# Nanobody mutants against a Curtobacterium YlxR domain-containing protein

The target is a YlxR domain-containing protein from Curtobacterium.

Target sequence: MVVPVRTCIGSRRRAPRSSLLRVVALSDGRVVADPKAVMPGRGAWLTPTVEAYELAVKRRAFRRALRLDREPDTSAVLDHLHGLAAEQSGGHQDTTEQAERLMDN

Starting nanobody, numbered sequentially along the chain: EVQLVESGGGLVQPGGSLTLSCAASGFTFSNYIMAWYRQAPGKKRELVAGILRDGTTYYMDSVKGRFTISRDNAKNSVYLQMNSLRAEDTAVYYCAALGFKGGTLVSYWGQGTLVTVSS

In silico complex, binder last:
Amino acid sequence: MVVPVRTCIGSRRRAPRSSLLRVVALSDGRVVADPKAVMPGRGAWLTPTVEAYELAVKRRAFRRALRLDREPDTSAVLDHLHGLAAEQSGGHQDTTEQAERLMDN
Amino acid sequence: EVQLVESGGGLVQPGGSLTLSCAASGFTFSNYIMAWYRQAPGKKRELVAGILRDGTTYYMDSVKGRFTISRDNAKNSVYLQMNSLRAEDTAVYYCAALGFKGGTLVSYWGQGTLVTVSS
Repeated sequence: MVVPVRTCIGSRRRAPRSSLLRVVALSDGRVVADPKAVMPGRGAWLTPTVEAYELAVKRRAFRRALRLDREPDTSAVLDHLHGLAAEQSGGHQDTTEQAERLMDN
Repeated sequence: EVQLVESGGGLVQPGGSLTLSCAASGFTFSNYIMAWYRQAPGKKRELVAGILRDGTTYYMDSVKGRFTISRDNAKNSVYLQMNSLRAEDTAVYYCAALGFKGGTLVSYWGQGTLVTVSS
């Protein structure tokens, strides 16, 4: 049985695709998280850790891997990492917004 | 116990300047990415600026050239210098920390400080 493997653009380490976060460049120059790996276009793979994100920014790996002309705005990826951390740690949350979303259906 | 305490918000005229400060305690500050987020009424919270452990900075496009994030690991503090303020910068500004504790990705958030830009 063959498990798909990809290389993290930050750490340069290989890992199962299921353990990595796919990131995709939008036409407006932003890079966004694609956690379900379903968005069209060129993607790259990142270990969802602070260390990997920092290495990717330091090495300009987002621009290189996504074949962009300029250093992209990666803030959405950092925001995604914050969302993951808040969920896991049970940390600070805006319970009012959560209640409104549940009530809105 | 972890605390992030923002200060420096207030009322300022368009074109004016403010410096936001965030004092951190209860975690090893130098091991965390620090960031400022903001949330305006009726909008989603958005990343304004971030600063990595090695000092590398990151900004949303609309604030580049106007805002400067910095950190002082000796004082466990992160700052946001905001220049050439506009009405659209009106929001509650939050200090946030992202890092690892025991191999788990964690984040901490402050309570926020209000910045109002109005004539």

All structures and binding effects described here are model predictions, and experiments might show something different.

## 1. Arg53→Leu

In the binder's CDR2, Arg53 lies against target Glu54, forming a salt bridge and a backbone hydrogen bond with it. Mutation to leucine is predicted to be harmful, so the starting design remains the parent. The mutant has no reliable bound pose, probably because leucine cannot pair with the glutamate's charge.

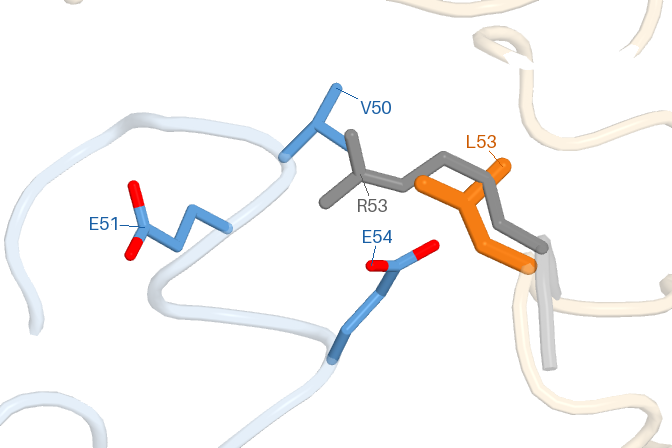
Arg53→Leu overlaid on the parent's pose, with the old side chain gray, the new one orange, and target Val50, Glu51 and Glu54 blue. In every panel, a dashed line is a polar contact in that particular model; the text counts only contacts that most of the models share.

## 2. Ile33→Pro

Ile33 in CDR1 rests on target Val50, Glu54 and Leu78. Proline here is computed to be unfavorable and is not kept. The binding arrangement becomes uncertain; proline may cover less of this surface and also distort the binder's backbone.

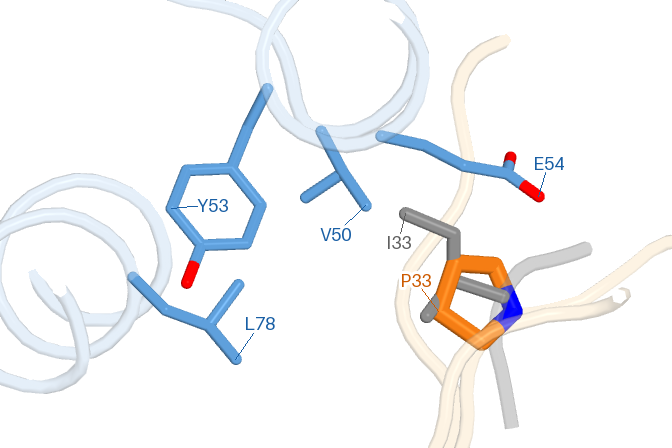
Ile33→Pro beside target Val50, Tyr53, Glu54 and Leu78.

## 3. Asp54→Gln

Asp54 in CDR2 only grazes target Lys58. Its replacement with glutamine is computed to be strongly favorable, and this mutant becomes the parent. Gln54 touches Lys58 just as lightly, while binder Leu105 gains contact with target Thr49 and a backbone hydrogen bond to target Gln88. The local contacts do not explain the gain, which may involve better seating of CDR3.

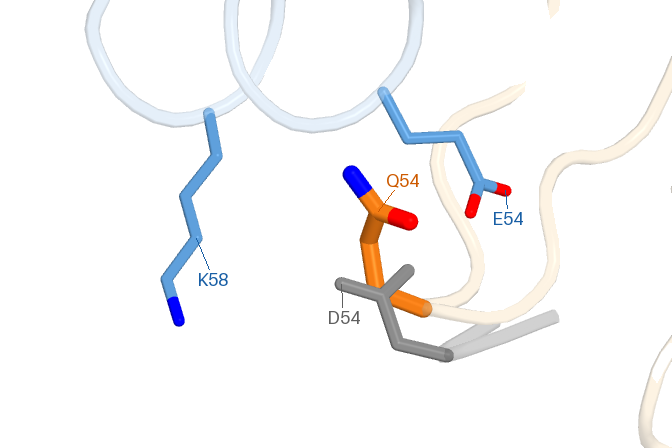
Asp54→Gln with target Glu54 and Lys58.

## 4. Leu52→Asn

CDR2 residue Leu52 sits against Tyr53, Glu54 and Val57 on a target helix. Asparagine is predicted to be very harmful, and leucine stays. No dependable pose emerges, suggesting that a polar amide is a poor partner for the tyrosine ring and valine side chain.

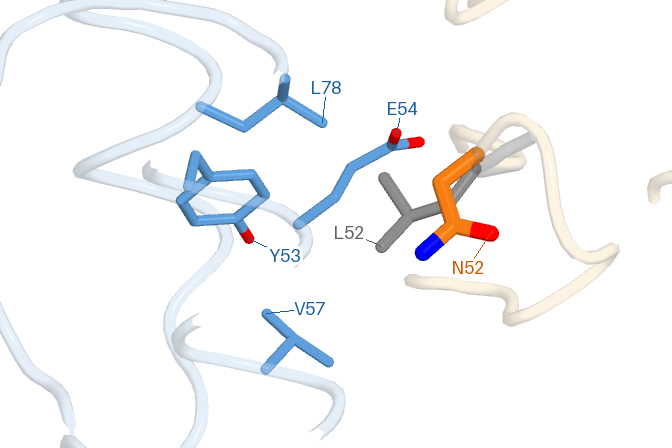
Leu52→Asn overlaid on the parent's pose, with target Tyr53, Glu54, Val57 and Leu78.

## 5. Phe100→Trp

Phe100 in CDR3 contacts Thr49 in a target loop. Tryptophan is predicted to be harmless but of no benefit, leaving the parent unchanged. Trp100 meets the same threonine, so the larger ring apparently finds nothing more to engage.

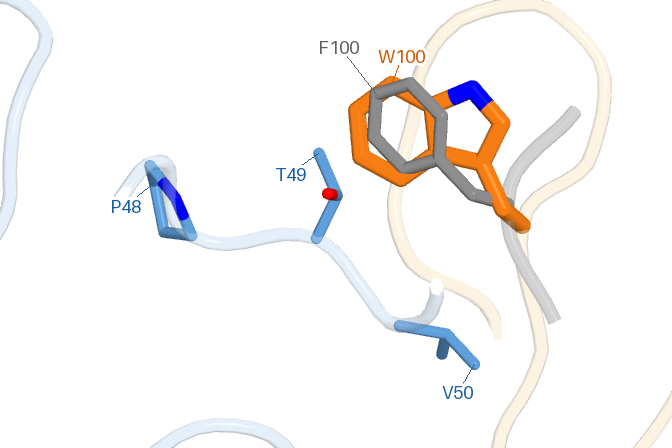
Phe100→Trp near target Pro48, Thr49 and Val50.

## 6. Gln54→Ser

The parent's Gln54 makes marginal contact with target Lys58. Shortening it to serine is computed to be unfavorable, so glutamine is retained. Ser54 brushes target Glu54 instead, and binder Thr104 gains contact with target Gln88. Since both serine and aspartate trail glutamine, a longer neutral side chain may suit this site, though such light contacts cannot establish why.

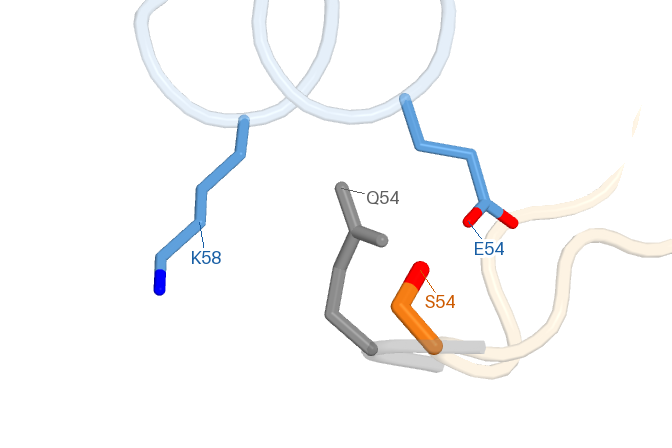
Gln54→Ser with target Glu54 and Lys58.

## 7. Leu98→Lys

Leu98 in CDR3 nestles among target Val50, Leu81 and His82. A lysine here is predicted to be severely harmful and is discarded. The complex cannot be modelled with confidence, plausibly because of the cost of burying a charge in a largely nonpolar patch.

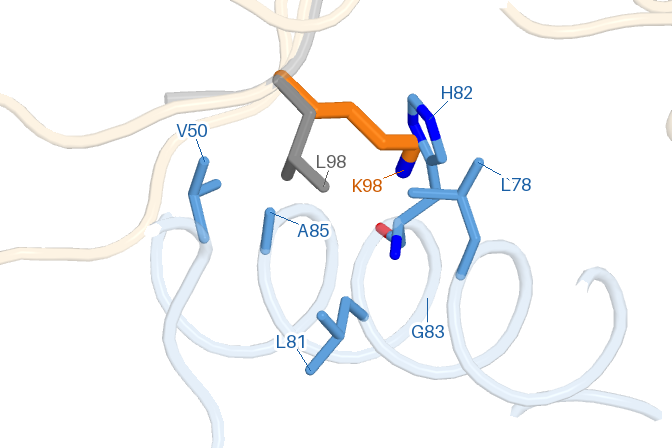
Leu98→Lys overlaid on the parent's pose, with target residues including Val50, Leu78, Leu81 and His82.

## 8. Arg53→Tyr

Tyrosine replaces binder Arg53, the salt-bridge partner of target Glu54. The mutation is computed to be highly unfavorable, and the parent keeps arginine. The mutant's placement is unresolved. Neither leucine nor tyrosine substitutes here, which points to a need for the positive charge.

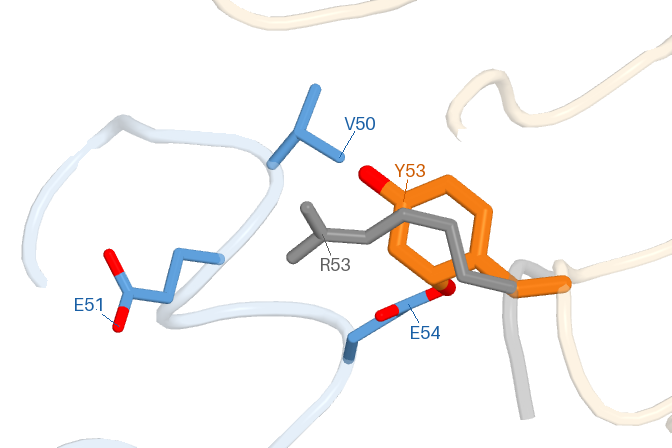
Arg53→Tyr near target Val50, Glu51 and Glu54.

## 9. Ala35→Glu

Ala35 in CDR1 just reaches target His82. Introducing glutamate is predicted to be very harmful, so alanine remains. There is no trustworthy pose to inspect, but the site probably lacks the room or the access to water that a larger, charged side chain needs.

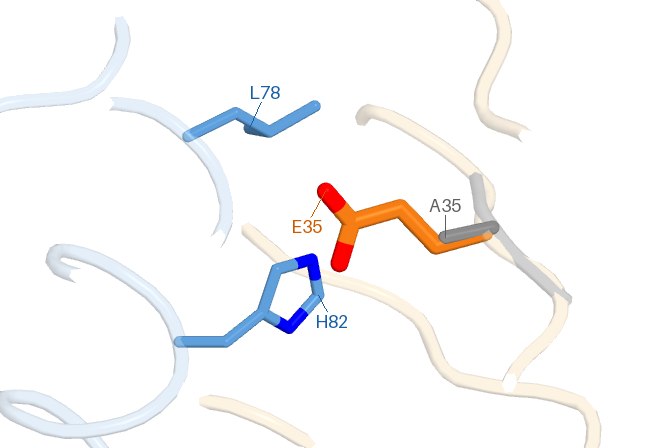
Ala35→Glu overlaid on the parent's pose, with target Leu78 and His82.

## 10. Leu52→Trp

This mutant places tryptophan where binder Leu52 meets target Tyr53, Glu54 and Val57. It is computed to be strongly unfavorable and is dropped. No convincing complex results, perhaps because the indole is too bulky. Together with the asparagine mutant, this suggests that both size and nonpolar character matter here.

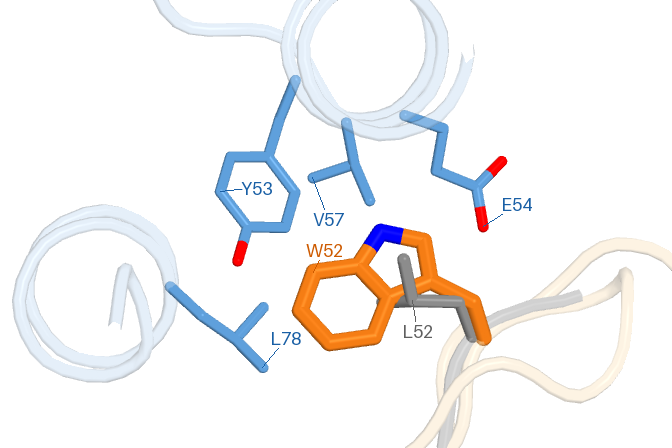
Leu52→Trp overlaid on the parent's pose, with target Tyr53, Glu54, Val57 and Leu78.

## 11. Gly99→Lys

Gly99 in CDR3 makes only glancing contact with target Val50. Lysine is predicted to be highly harmful, and the parent stands. The bound geometry is left uncertain. A long, charged side chain may crowd the valine, or the loop may need a backbone conformation that favors glycine.

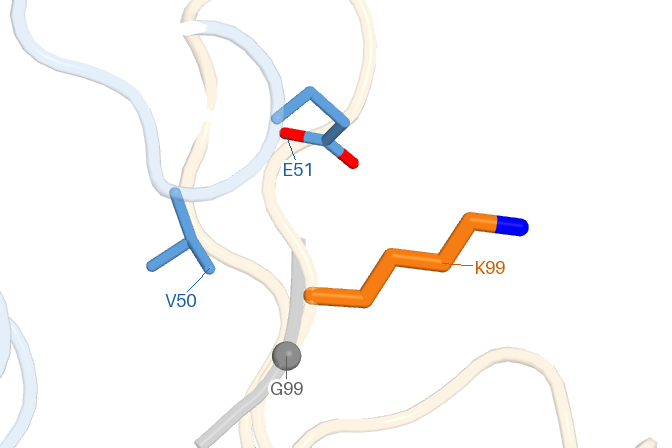
Gly99→Lys beside target Val50 and Glu51.

## 12. Tyr58→His

Tyr58 in CDR2 lies against target Val57 and Ser75 and hydrogen-bonds to target Thr74. Histidine is predicted to be helpful and is carried forward. The binder shifts, with His58 keeping the Ser75 contact and forming a hydrogen bond to target Tyr53. The smaller ring and its new polar partner may allow a better fit.

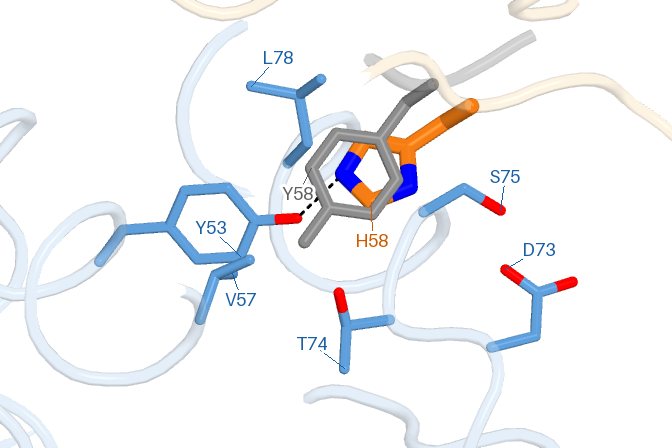
Tyr58→His among target Tyr53, Val57, Asp73, Thr74, Ser75 and Leu78.

## 13. Phe100→Asp

Aspartate replaces binder Phe100, which leans on target Thr49. The change is computed to be favorable, making this mutant the parent. Asp100 contacts target Thr49 and Val50 and hydrogen-bonds to the backbone of Val50 and Glu51. As the pose adjusts, binder Ile33 gains contact with target Tyr53 and binder Leu105 with target Pro48, while binder Thr104 loses a hydrogen bond to target Gln88.

Val50 and Glu51 begin a target helix, where free backbone NH groups suit a carboxylate. Capping them, which neither phenylalanine nor tryptophan can do, likely outweighs the repulsion from nearby Glu51.

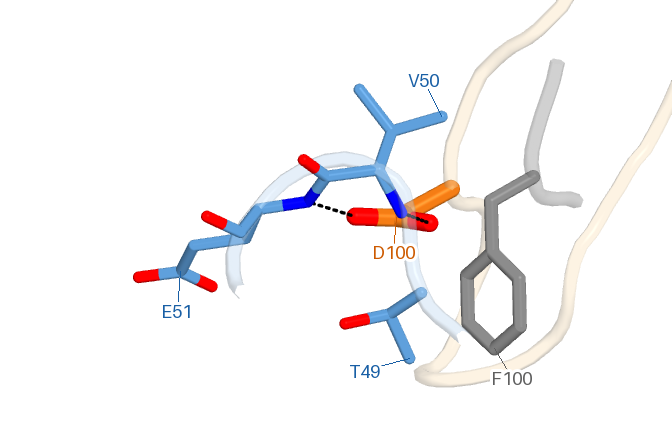
Phe100→Asp with target Thr49, Val50 and Glu51.

## 14. Thr104→Val

In this parent, CDR3 residue Thr104 only skims target Gln88. Valine is computed to be neutral and is not adopted. It makes the same faint contact, implying that the threonine hydroxyl contributes little in this pose.

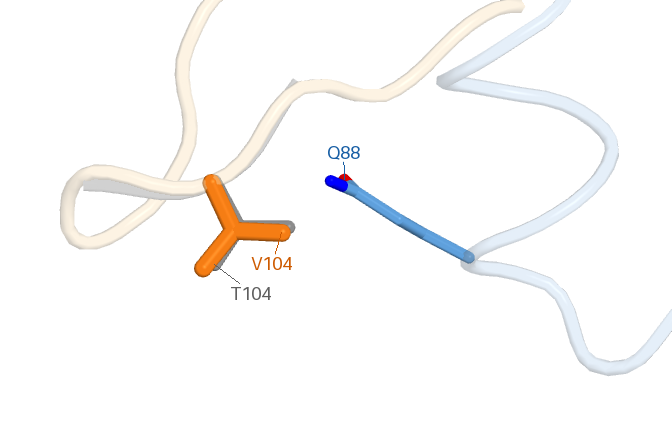
Thr104→Val beside target Gln88.

## 15. Val106→Ile

Val106 in CDR3 is in slight contact with target Ala85. The mutation to isoleucine is predicted to be harmless, with no gain, and valine is kept. Ile106 scarcely reaches Ala85 either, so its extra carbon appears to add no useful packing.

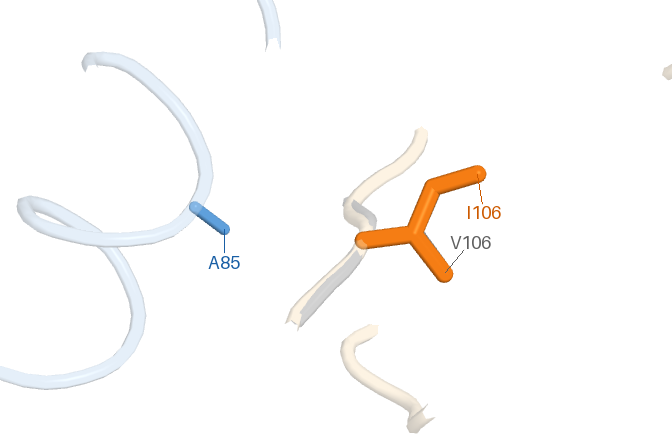
Val106→Ile beside target Ala85.

## 16. Gly103→Asn

Gly103 in CDR3 lightly touches target Thr49. Asparagine is computed to make essentially no difference, and the parent is retained. Although the pose moves, the contact with Thr49 stays marginal, consistent with a position at the rim of the interface.

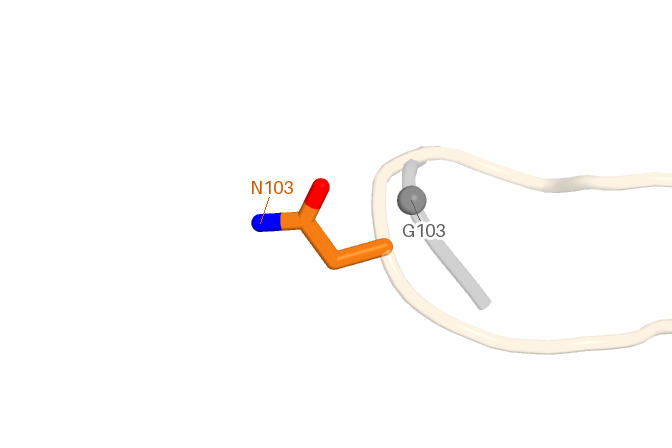
Gly103→Asn, with no target residue near enough to be drawn.

## The final design and what the predictions favor

The best design is mutant 13, which combines Asp54→Gln, Tyr58→His and Phe100→Asp. Together these mutations are computed to be strongly favorable relative to the start, and the interface is modelled with confidence.

Final sequence: EVQLVESGGGLVQPGGSLTLSCAASGFTFSNYIMAWYRQAPGKKRELVAGILRQGTTHYMDSVKGRFTISRDNAKNSVYLQMNSLRAEDTAVYYCAALGDKGGTLVSYWGQGTLVTVSS

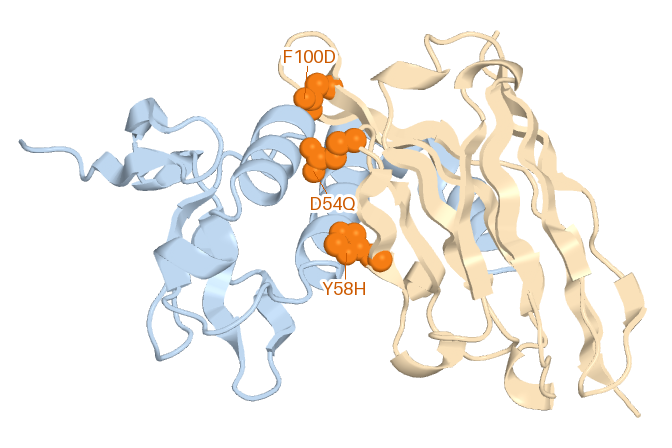
The final complex, with the target pale blue, the binder pale orange and the side chains that differ from the start as orange spheres.

The predictions favor a binder that covers the target's helical face with medium-sized aliphatic side chains. Binder Ile33, Leu52 and Leu98 form this core over target Val50, Tyr53, Val57, Leu78 and Leu81. Binder Leu47 and Leu105 extend the packing, and binder Tyr37 hydrogen-bonds to target Asp79, although no mutant tests these positions.

Around the core, the preferred polar residues on the binder are Arg53 for a salt bridge with target Glu54, His58 for a hydrogen bond to target Tyr53, and Asp100 for the exposed backbone of target Val50 and Glu51. Glutamine is favored at binder position 54, where it rests against target Lys58 in the final model, though the reason is less clear.

The predictions argue against uncharged replacements for binder Arg53, proline at 33, a polar or very bulky residue at 52, and a charge at 98. They also disfavor long, charged side chains in place of binder Ala35 and Gly99, even though these small residues hardly contact the target. Binder positions 103, 104 and 106 tolerate the modest changes tested, but gain nothing in predicted binding.